# Sequence variants of a minibinder against CbpM

The target is the chaperone modulatory protein CbpM from Pseudomonas putida.

Target sequence: MSSTLIVQLDMRTLCQEADVTAECVIEIVEHGIVEPSGRTPEDWLFDDQAPLVTKRAVKLHQELELEWEGVALALELLQEVQQLRSENNMLKQRLGRFIQM

Starting binder sequence: SLPANKLRRAMRRLARESGLDITIEIDEPGGEIPKLPPSDNPLKRELKRLIDEIPERGGFNGIMKVTIRNDGDLARAFRLIIATLRRFIRDVLN

This is the structural model for those sequences.
């Protein structure tokens, strides 16, 4: 009863969508911030979230003057905070329904 | 399947005529297909909604893989695919 969608972008498309150079993307991949499929940069395919993650990574690198290792850590922590906040809101909604019942 | 082959042809025509370097592959696996989570991107949400409509109208279950290359415009690609899916559902599955 179901279908799914897979979206893939090559290096040039990612660079255009995120307004970055290929050298920047290579650094971001080397530090694990984005994880494409493929063996070489010419063969890399990225998912459609990669432009957003790349833009965020570049912003942190430039505005906070973080090394790429620091950028990777910051993005992981920000993702965890967002997940914890989402779970907290869901639990608050469940508690509200329980109290009203 | 016949509806899947019709969609493959429509997508090959789209890719040829669009001026975009895109490849759209449609697979019909024999097993269960995991659902994608919801997306914040309104174009991707509409695309997913249309893809989910195909099996509901008795077409087929499948995986659509879209690859966009060579400075492709992601939003434009999604809009073109959405238009093609709407025509396919109207003309083939209705």
């Amino acid at each position: 009863m179901s279908s799914t969608l897979i979206v893939q972008l090559d290096m040039r498309t990612l660079c255009q969508e995120a307004d970055v150079t290929a050298e920047c993307v290579i650094e971001i991949v080397e530090h694990g911030i984005v994880e494409p499929s493929g063996r070489t940069p010419e063969d890399w395919l990225f998912d459609d979230q990669a432009p957003l993650v790349t833009k965020r990574a570049v912003k942190l690198h430039q505005e906070l003057e973080l090394e790429w290792e620091g950028v990777a850590l910051a993005l992981e922590l920000l993702q965890e905070v967002q997940q914890l906040r989402s779970e907290n809101n869901m639990l608050k909604q469940r508690l509200g329904r329980f109290i009203q019942m | 399947s016949l509806p899947a082959n019709k969609l493959r042809r429509a997508m090959r025509r789209l890719a040829r005529e669009s001026g975009l370097d895109i490849t759209i592959e449609i697979d019909e696996p024999g097993g269960e297909i995991p659902k994608l989570p919801p997306s914040d991107n309104p174009l991707k949400r509409e695309l997913k909604r249309l893809i989910d409509e195909i099996p509901e109208r008795g077409g087929f279950n499948g995986i659509m893989k879209v690859t966009i290359r060579n400075d492709g415009d992601l939003a434009r690609a999604f809009r073109l695919i959405i238009a093609t899916l709407r025509r396919f559902i109207r003309d083939v599955l209705n």

All structures are predicted, and each effect reflects a computed interface score rather than a measurement.

Candidate 1. Ile33→Thr alters a binder loop residue that rests against target Ser3 and Thr4. The edit is expected to reduce affinity greatly. No reliable binding arrangement emerges, so contacts cannot explain the result, although threonine may be too short to cover this part of the target.

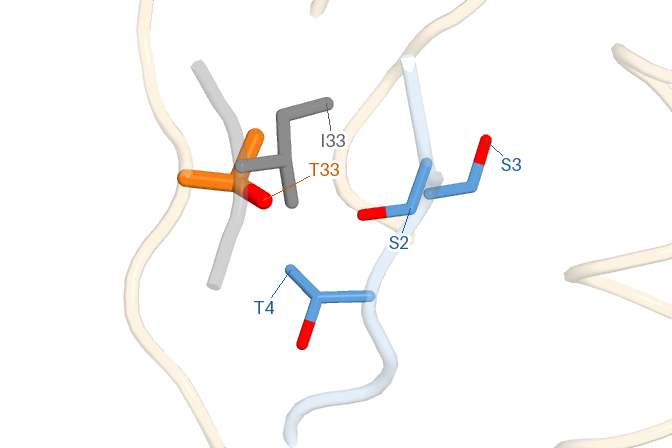
Ile33→Thr beside target Ser2, Ser3 and Thr4, with the old side chain gray, the new one orange and target residues blue. In every panel, a dashed line is a polar contact in that particular model; the text follows the consensus of the predictions, so the two can differ.

Candidate 2. Ile33→Gln/Ile68→Leu changes the same loop residue and a strand residue that touches target Leu9 and Thr13 while pairing with the Gln8 and Asp10 backbone. Predicted affinity is essentially unchanged, and the starting design remains the parent. Gln33 contacts target Ser2, while Leu68 keeps the backbone bonds and target Thr13 but loses Leu9. Neither position seems to require isoleucine specifically.

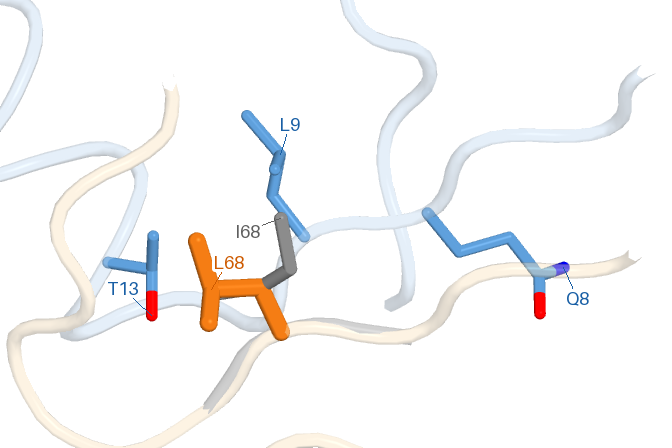
Ile68→Leu with target Gln8, Leu9 and Thr13.

Candidate 3. Pro55→Tyr/Gly72→Tyr replaces a second-helix proline lying against target Met1 and a loop glycine whose backbone bonds to target Thr13. The candidate is slightly inferior by the score. Tyr55 meets target Ser3, whereas Tyr72 only grazes Thr13, Gln16 and Glu17. The lost hydrogen bond may contribute, as may the loss of binder Ile33's contacts.

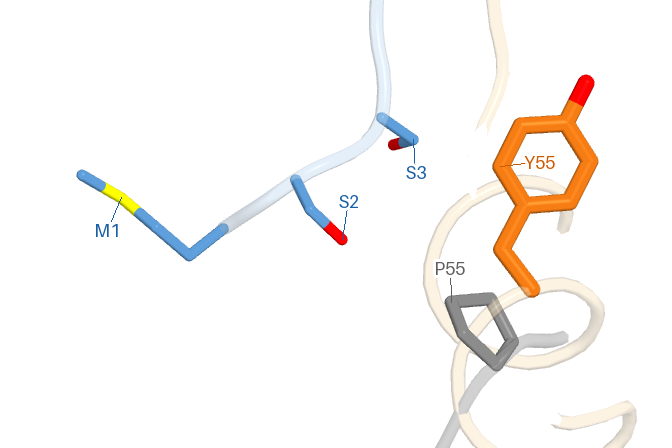
Pro55→Tyr with target Met1, Ser2 and Ser3.

Candidate 4. Ile68→Asn puts a polar amide in place of the strand side chain touching target Leu9 and Thr13. This is expected to be a far weaker binder. The complex cannot be modelled confidently, but the tolerance of leucine in candidate 2 suggests that this position needs a hydrophobic side chain.

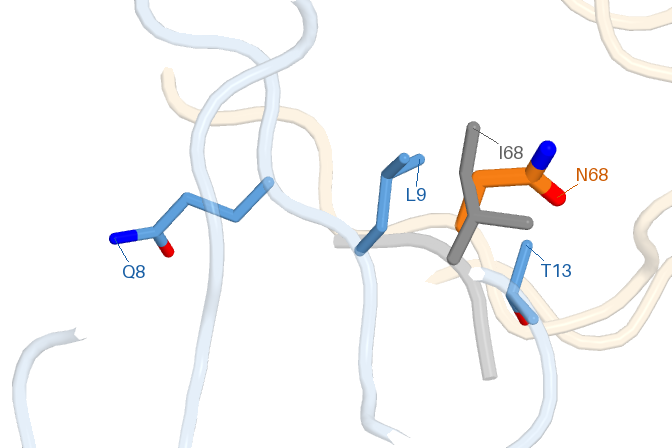
Ile68→Asn with target Gln8, Leu9 and Thr13.

Candidate 5. Lys44→Val/Lys65→Thr replaces a second-helix lysine that touches target Leu5 and forms a salt bridge with Asp48, and a strand lysine lying across target Ile6 and Gln8. The pair is expected to enhance affinity, and this candidate becomes the parent. Val44 contacts target Val7 and Asp48, Thr65 keeps both neighbours, and binder Ser39 now hydrogen-bonds to target Asp48. Threonine's preference for strands or valine's nonpolar packing could be responsible, but their effects are not separated.

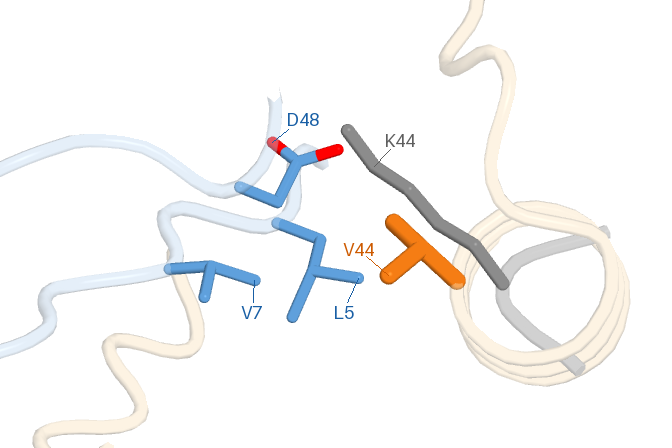
Lys44→Val with target Leu5, Val7 and Asp48.

Candidate 6. Asn61→Asp adds a negative charge at a loop position touching target Met1. The score is about level with the parent's, and the edit is not kept. Asp61 retains that contact and hydrogen-bonds to the target Ser2 backbone, a gain perhaps offset by binder Val44 losing its contacts.

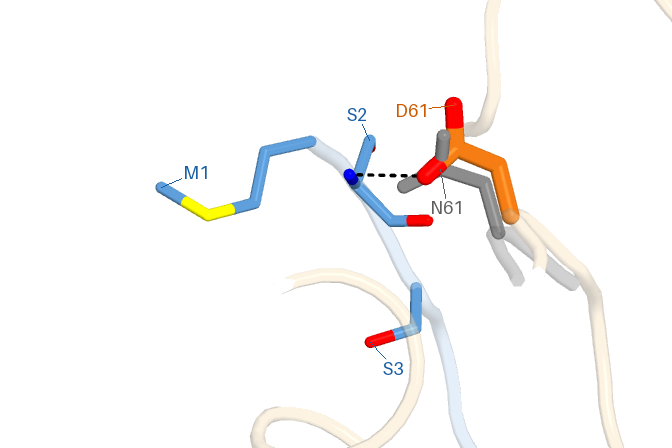
Asn61→Asp with target Met1, Ser2 and Ser3.

Candidate 7. Pro38→Ile changes a loop residue that only brushes target Gln49. It is expected neither to help nor to hurt, so the parent stands. Isoleucine is just as peripheral, which probably leaves its hydrophobic surface with little to bury against.

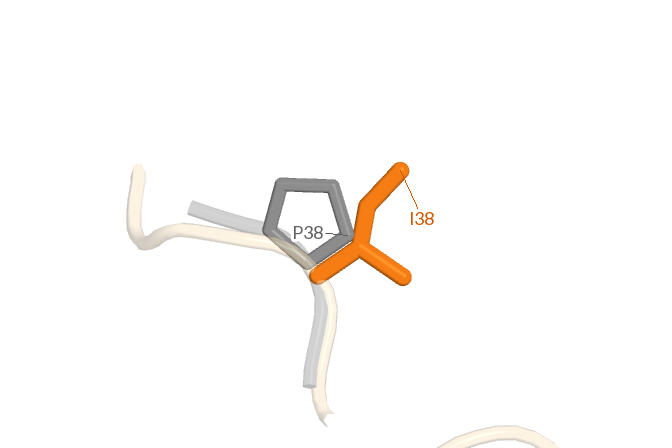
Pro38→Ile, with no target residue near enough to draw.

Candidate 8. Arg69→Asn/Asn70→Glu alters adjacent loop residues that meet target Asp10, through packing and a backbone hydrogen bond respectively. The candidate is predicted to bind much more weakly. Asn69 still touches target Asp10 and bonds to Arg12, and Glu70 bonds to target Thr13, but binder Ile68 loses its backbone pairing with Asp10. A more negative loop may be unwelcome beside that aspartate, fraying the end of the paired strand.

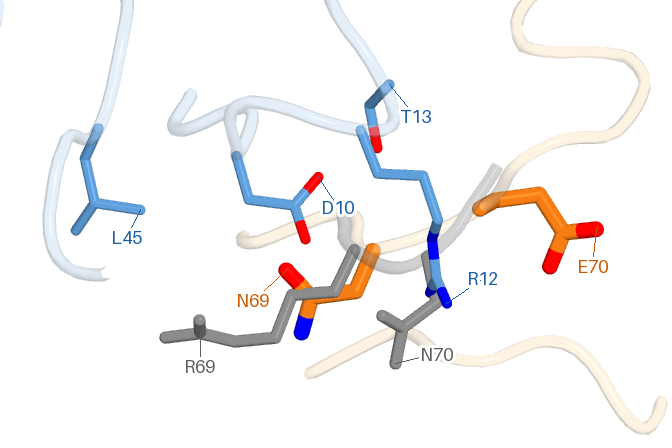
Arg69→Asn/Asn70→Glu with target Asp10, Arg12, Thr13 and Leu45.

Candidate 9. Ile51→Thr/Arg69→Lys changes a second-helix residue lying against target Ser3 and Leu5, together with the arginine beside target Asp10. Expected affinity stays about the same, and neither edit is retained. Thr51 makes only marginal contact, perhaps compensated by binder Lys48 reaching target Leu5. Lys69 preserves both the contact with target Asp10 and the positive charge, consistent with the charge explanation for candidate 8.

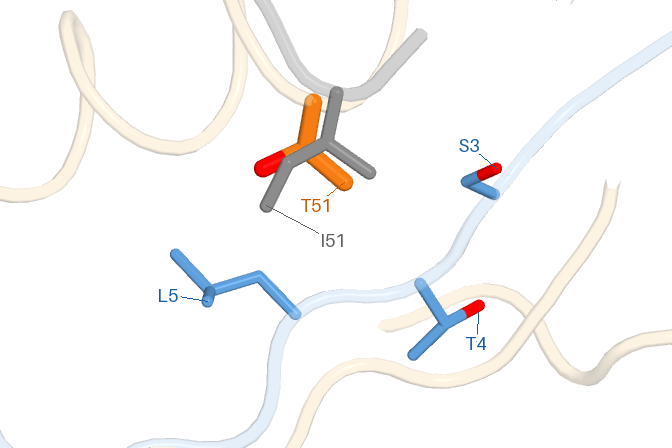
Ile51→Thr with target Ser3, Thr4 and Leu5.

Candidate 10. Met64→Leu edits a strand residue that pairs with the backbone of target Thr4 and Ile6 and leans on Leu5. The score hardly moves, and the parent keeps methionine. Leucine makes the same contacts, suggesting that either hydrophobic side chain serves.

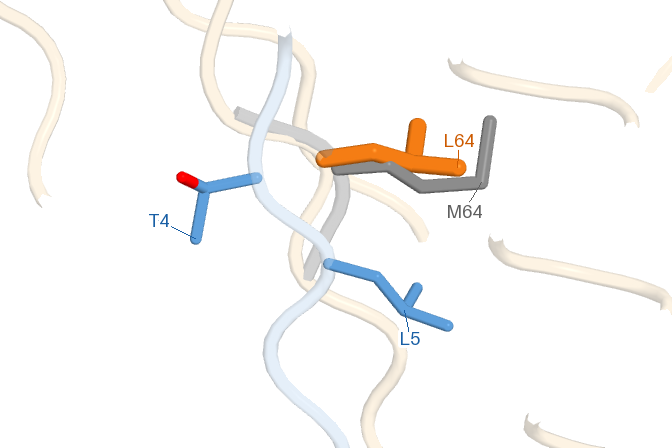
Met64→Leu with target Thr4 and Leu5.

Candidate 11. Val66→Ser/Asp71→His replaces a strand valine paired with target Ile6 and Gln8, and a loop aspartate at the fringe of target Arg12, Thr13 and Gln16. The combination is expected to hurt severely. No dependable placement of the binder results. Serine favors strands less than valine and may loosen the pairing, but histidine could also be responsible.

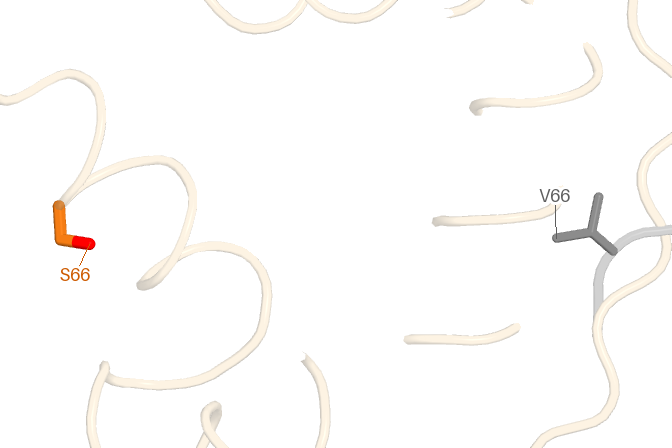
Val66→Ser, with the parent binder laid onto the new pose and no target residue drawn.

Candidate 12. Asn70→Ser shortens a loop residue whose backbone bonds to target Asp10. The candidate is predicted to bind about as tightly as the parent and is not carried forward. The Ser70 backbone bonds to target Thr13 instead, apparently an even exchange.

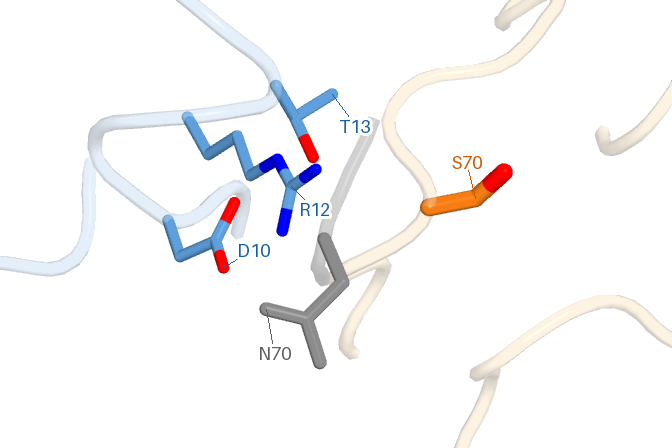
Asn70→Ser with target Asp10, Arg12 and Thr13.

Candidate 13. Ile63→Ser/Met64→Leu changes neighbouring strand residues, the first covering target Thr4 and Ile6 and the second target Leu5. The result is far inferior by the score. Leu64 maintains its contacts, but Ser63 no longer reaches target Ile6. Because Met64→Leu alone is neutral, the likely cause is the serine, through lost hydrophobic packing or a less stable strand.

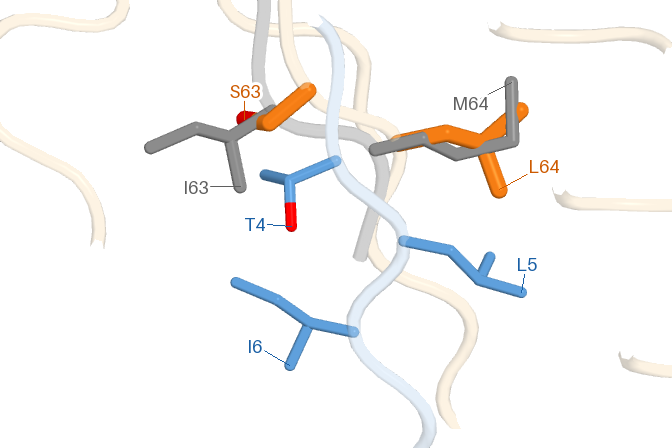
Ile63→Ser/Met64→Leu with target Thr4, Leu5 and Ile6.

Candidate 14. Asp71→Gly removes the side chain of the loop residue that skims target Arg12, Thr13 and Gln16. This candidate is predicted to bind much more tightly and becomes the parent. The Gly71 backbone hydrogen-bonds to target Thr13, and binder Ile68 gains contact with that threonine. Glycine's small size and conformational freedom probably let the loop settle against the target helix.

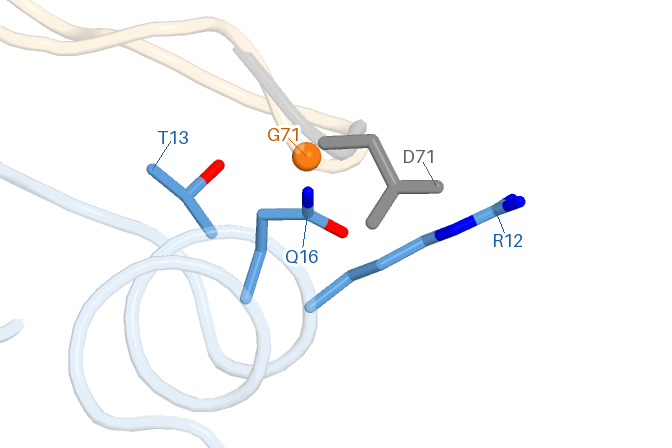
Asp71→Gly with target Arg12, Thr13 and Gln16.

Candidate 15. Thr65→Lys/Thr67→His replaces two strand threonines, the first touching target Ile6 and Gln8 and the second hydrogen-bonding to Gln8. A weaker binder is expected, so both threonines stay. Lys65 touches only target Ile6, while His67 meets target Gln8 and Leu45 without the hydrogen bond. A looser hold on Gln8, or the loss of strand-favoring β-branched residues, may explain the joint effect.

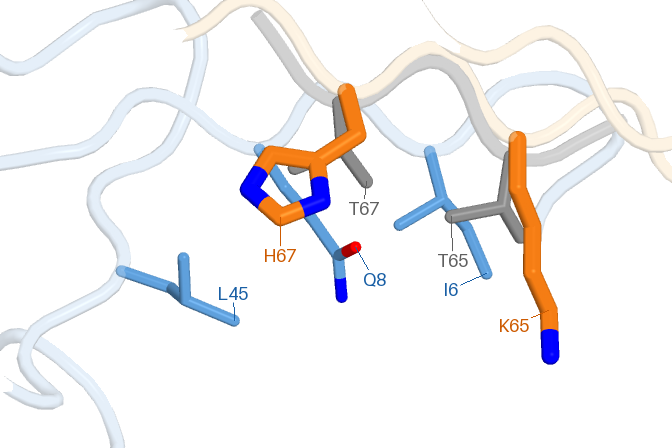
Thr65→Lys/Thr67→His with target Ile6, Gln8 and Leu45.

Candidate 16. Gly62→Ile adds a side chain at the start of the binder strand, where the backbone bonds to target Ser3 and Thr4. The edit is expected to help slightly and is carried into the parent. Ile62 pairs with the backbone of target Ser2 and Thr4 and rests on Ser3. A β-branched residue plausibly steadies the strand and extends the pairing.

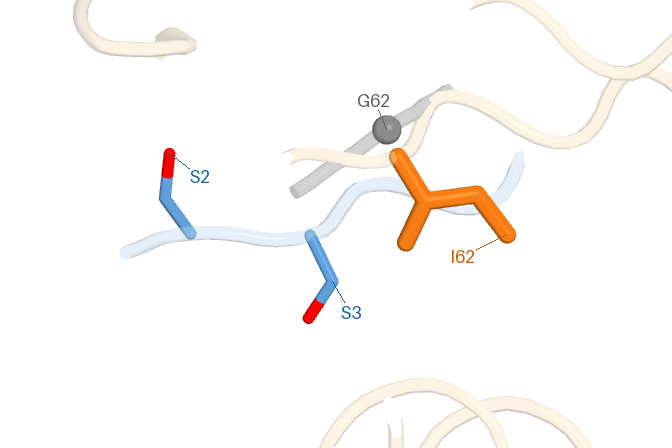
Gly62→Ile with target Ser2 and Ser3.

Candidate 17. Pro34→Arg changes a loop residue whose backbone bonds to target Thr4. No appreciable change in affinity is predicted, and the parent is retained. Arg34 scarcely reaches that threonine, but new contacts elsewhere, including binder Leu36 against target Ile6, may compensate.

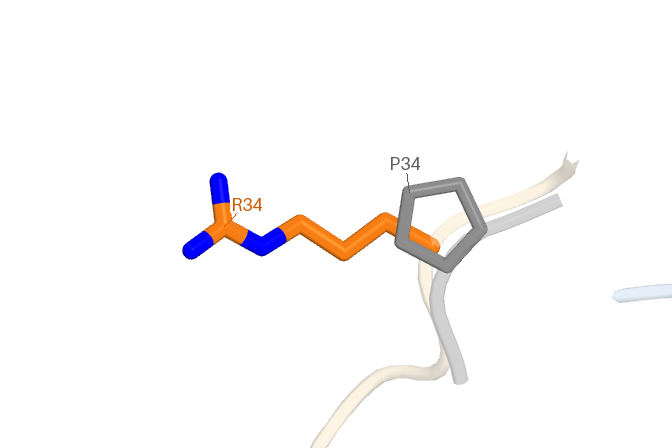
Pro34→Arg, with no target residue near enough to draw.

The best design overall is candidate 16, which carries Lys44→Val/Gly62→Ile/Lys65→Thr/Asp71→Gly. It is expected to be a far stronger binder than the starting design, and its interface is modelled with confidence.

Final binder sequence: SLPANKLRRAMRRLARESGLDITIEIDEPGGEIPKLPPSDNPLVRELKRLIDEIPERGGFNIIMTVTIRNGGDLARAFRLIIATLRRFIRDVLN

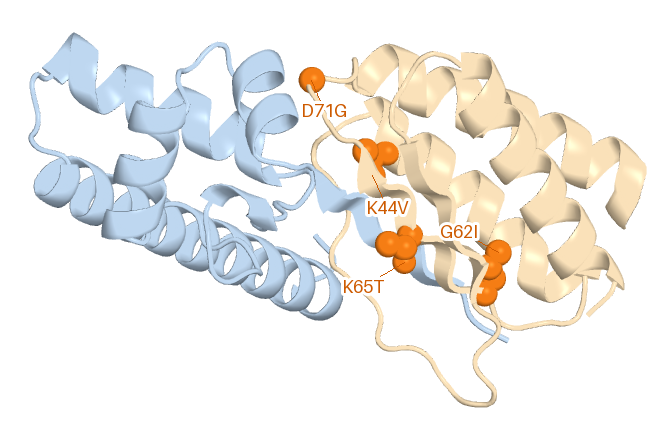
The final complex, with the target pale blue, the binder pale orange and side chains that differ from the start as orange spheres.

The predictions favor a binder whose strand, at positions 62 to 68, pairs with the CbpM backbone from Ser2 to Asp10. Hydrophobic side chains appear especially important at binder position 63, over target Ile6, and position 68, beside target Leu9 and Thr13. Methionine or leucine suits position 64 against target Leu5, and isoleucine is slightly preferred to glycine at 62. The β-branched run of binder Thr65, Val66 and Thr67, with a side-chain hydrogen bond to target Gln8, is also favored, although that evidence comes from combined edits.

Beyond the strand, the predictions strongly favor glycine over aspartate at binder position 71, where the loop backbone meets target Thr13. Position 33 accommodates isoleucine, and apparently glutamine, against the target's N-terminal segment, while the edits tried at 34, 38, 51 and 61 make little difference. The changes to avoid are threonine at 33, small polar residues at 63, 68 and possibly 66, and probably a shift toward negative charge at 69 and 70, next to target Asp10.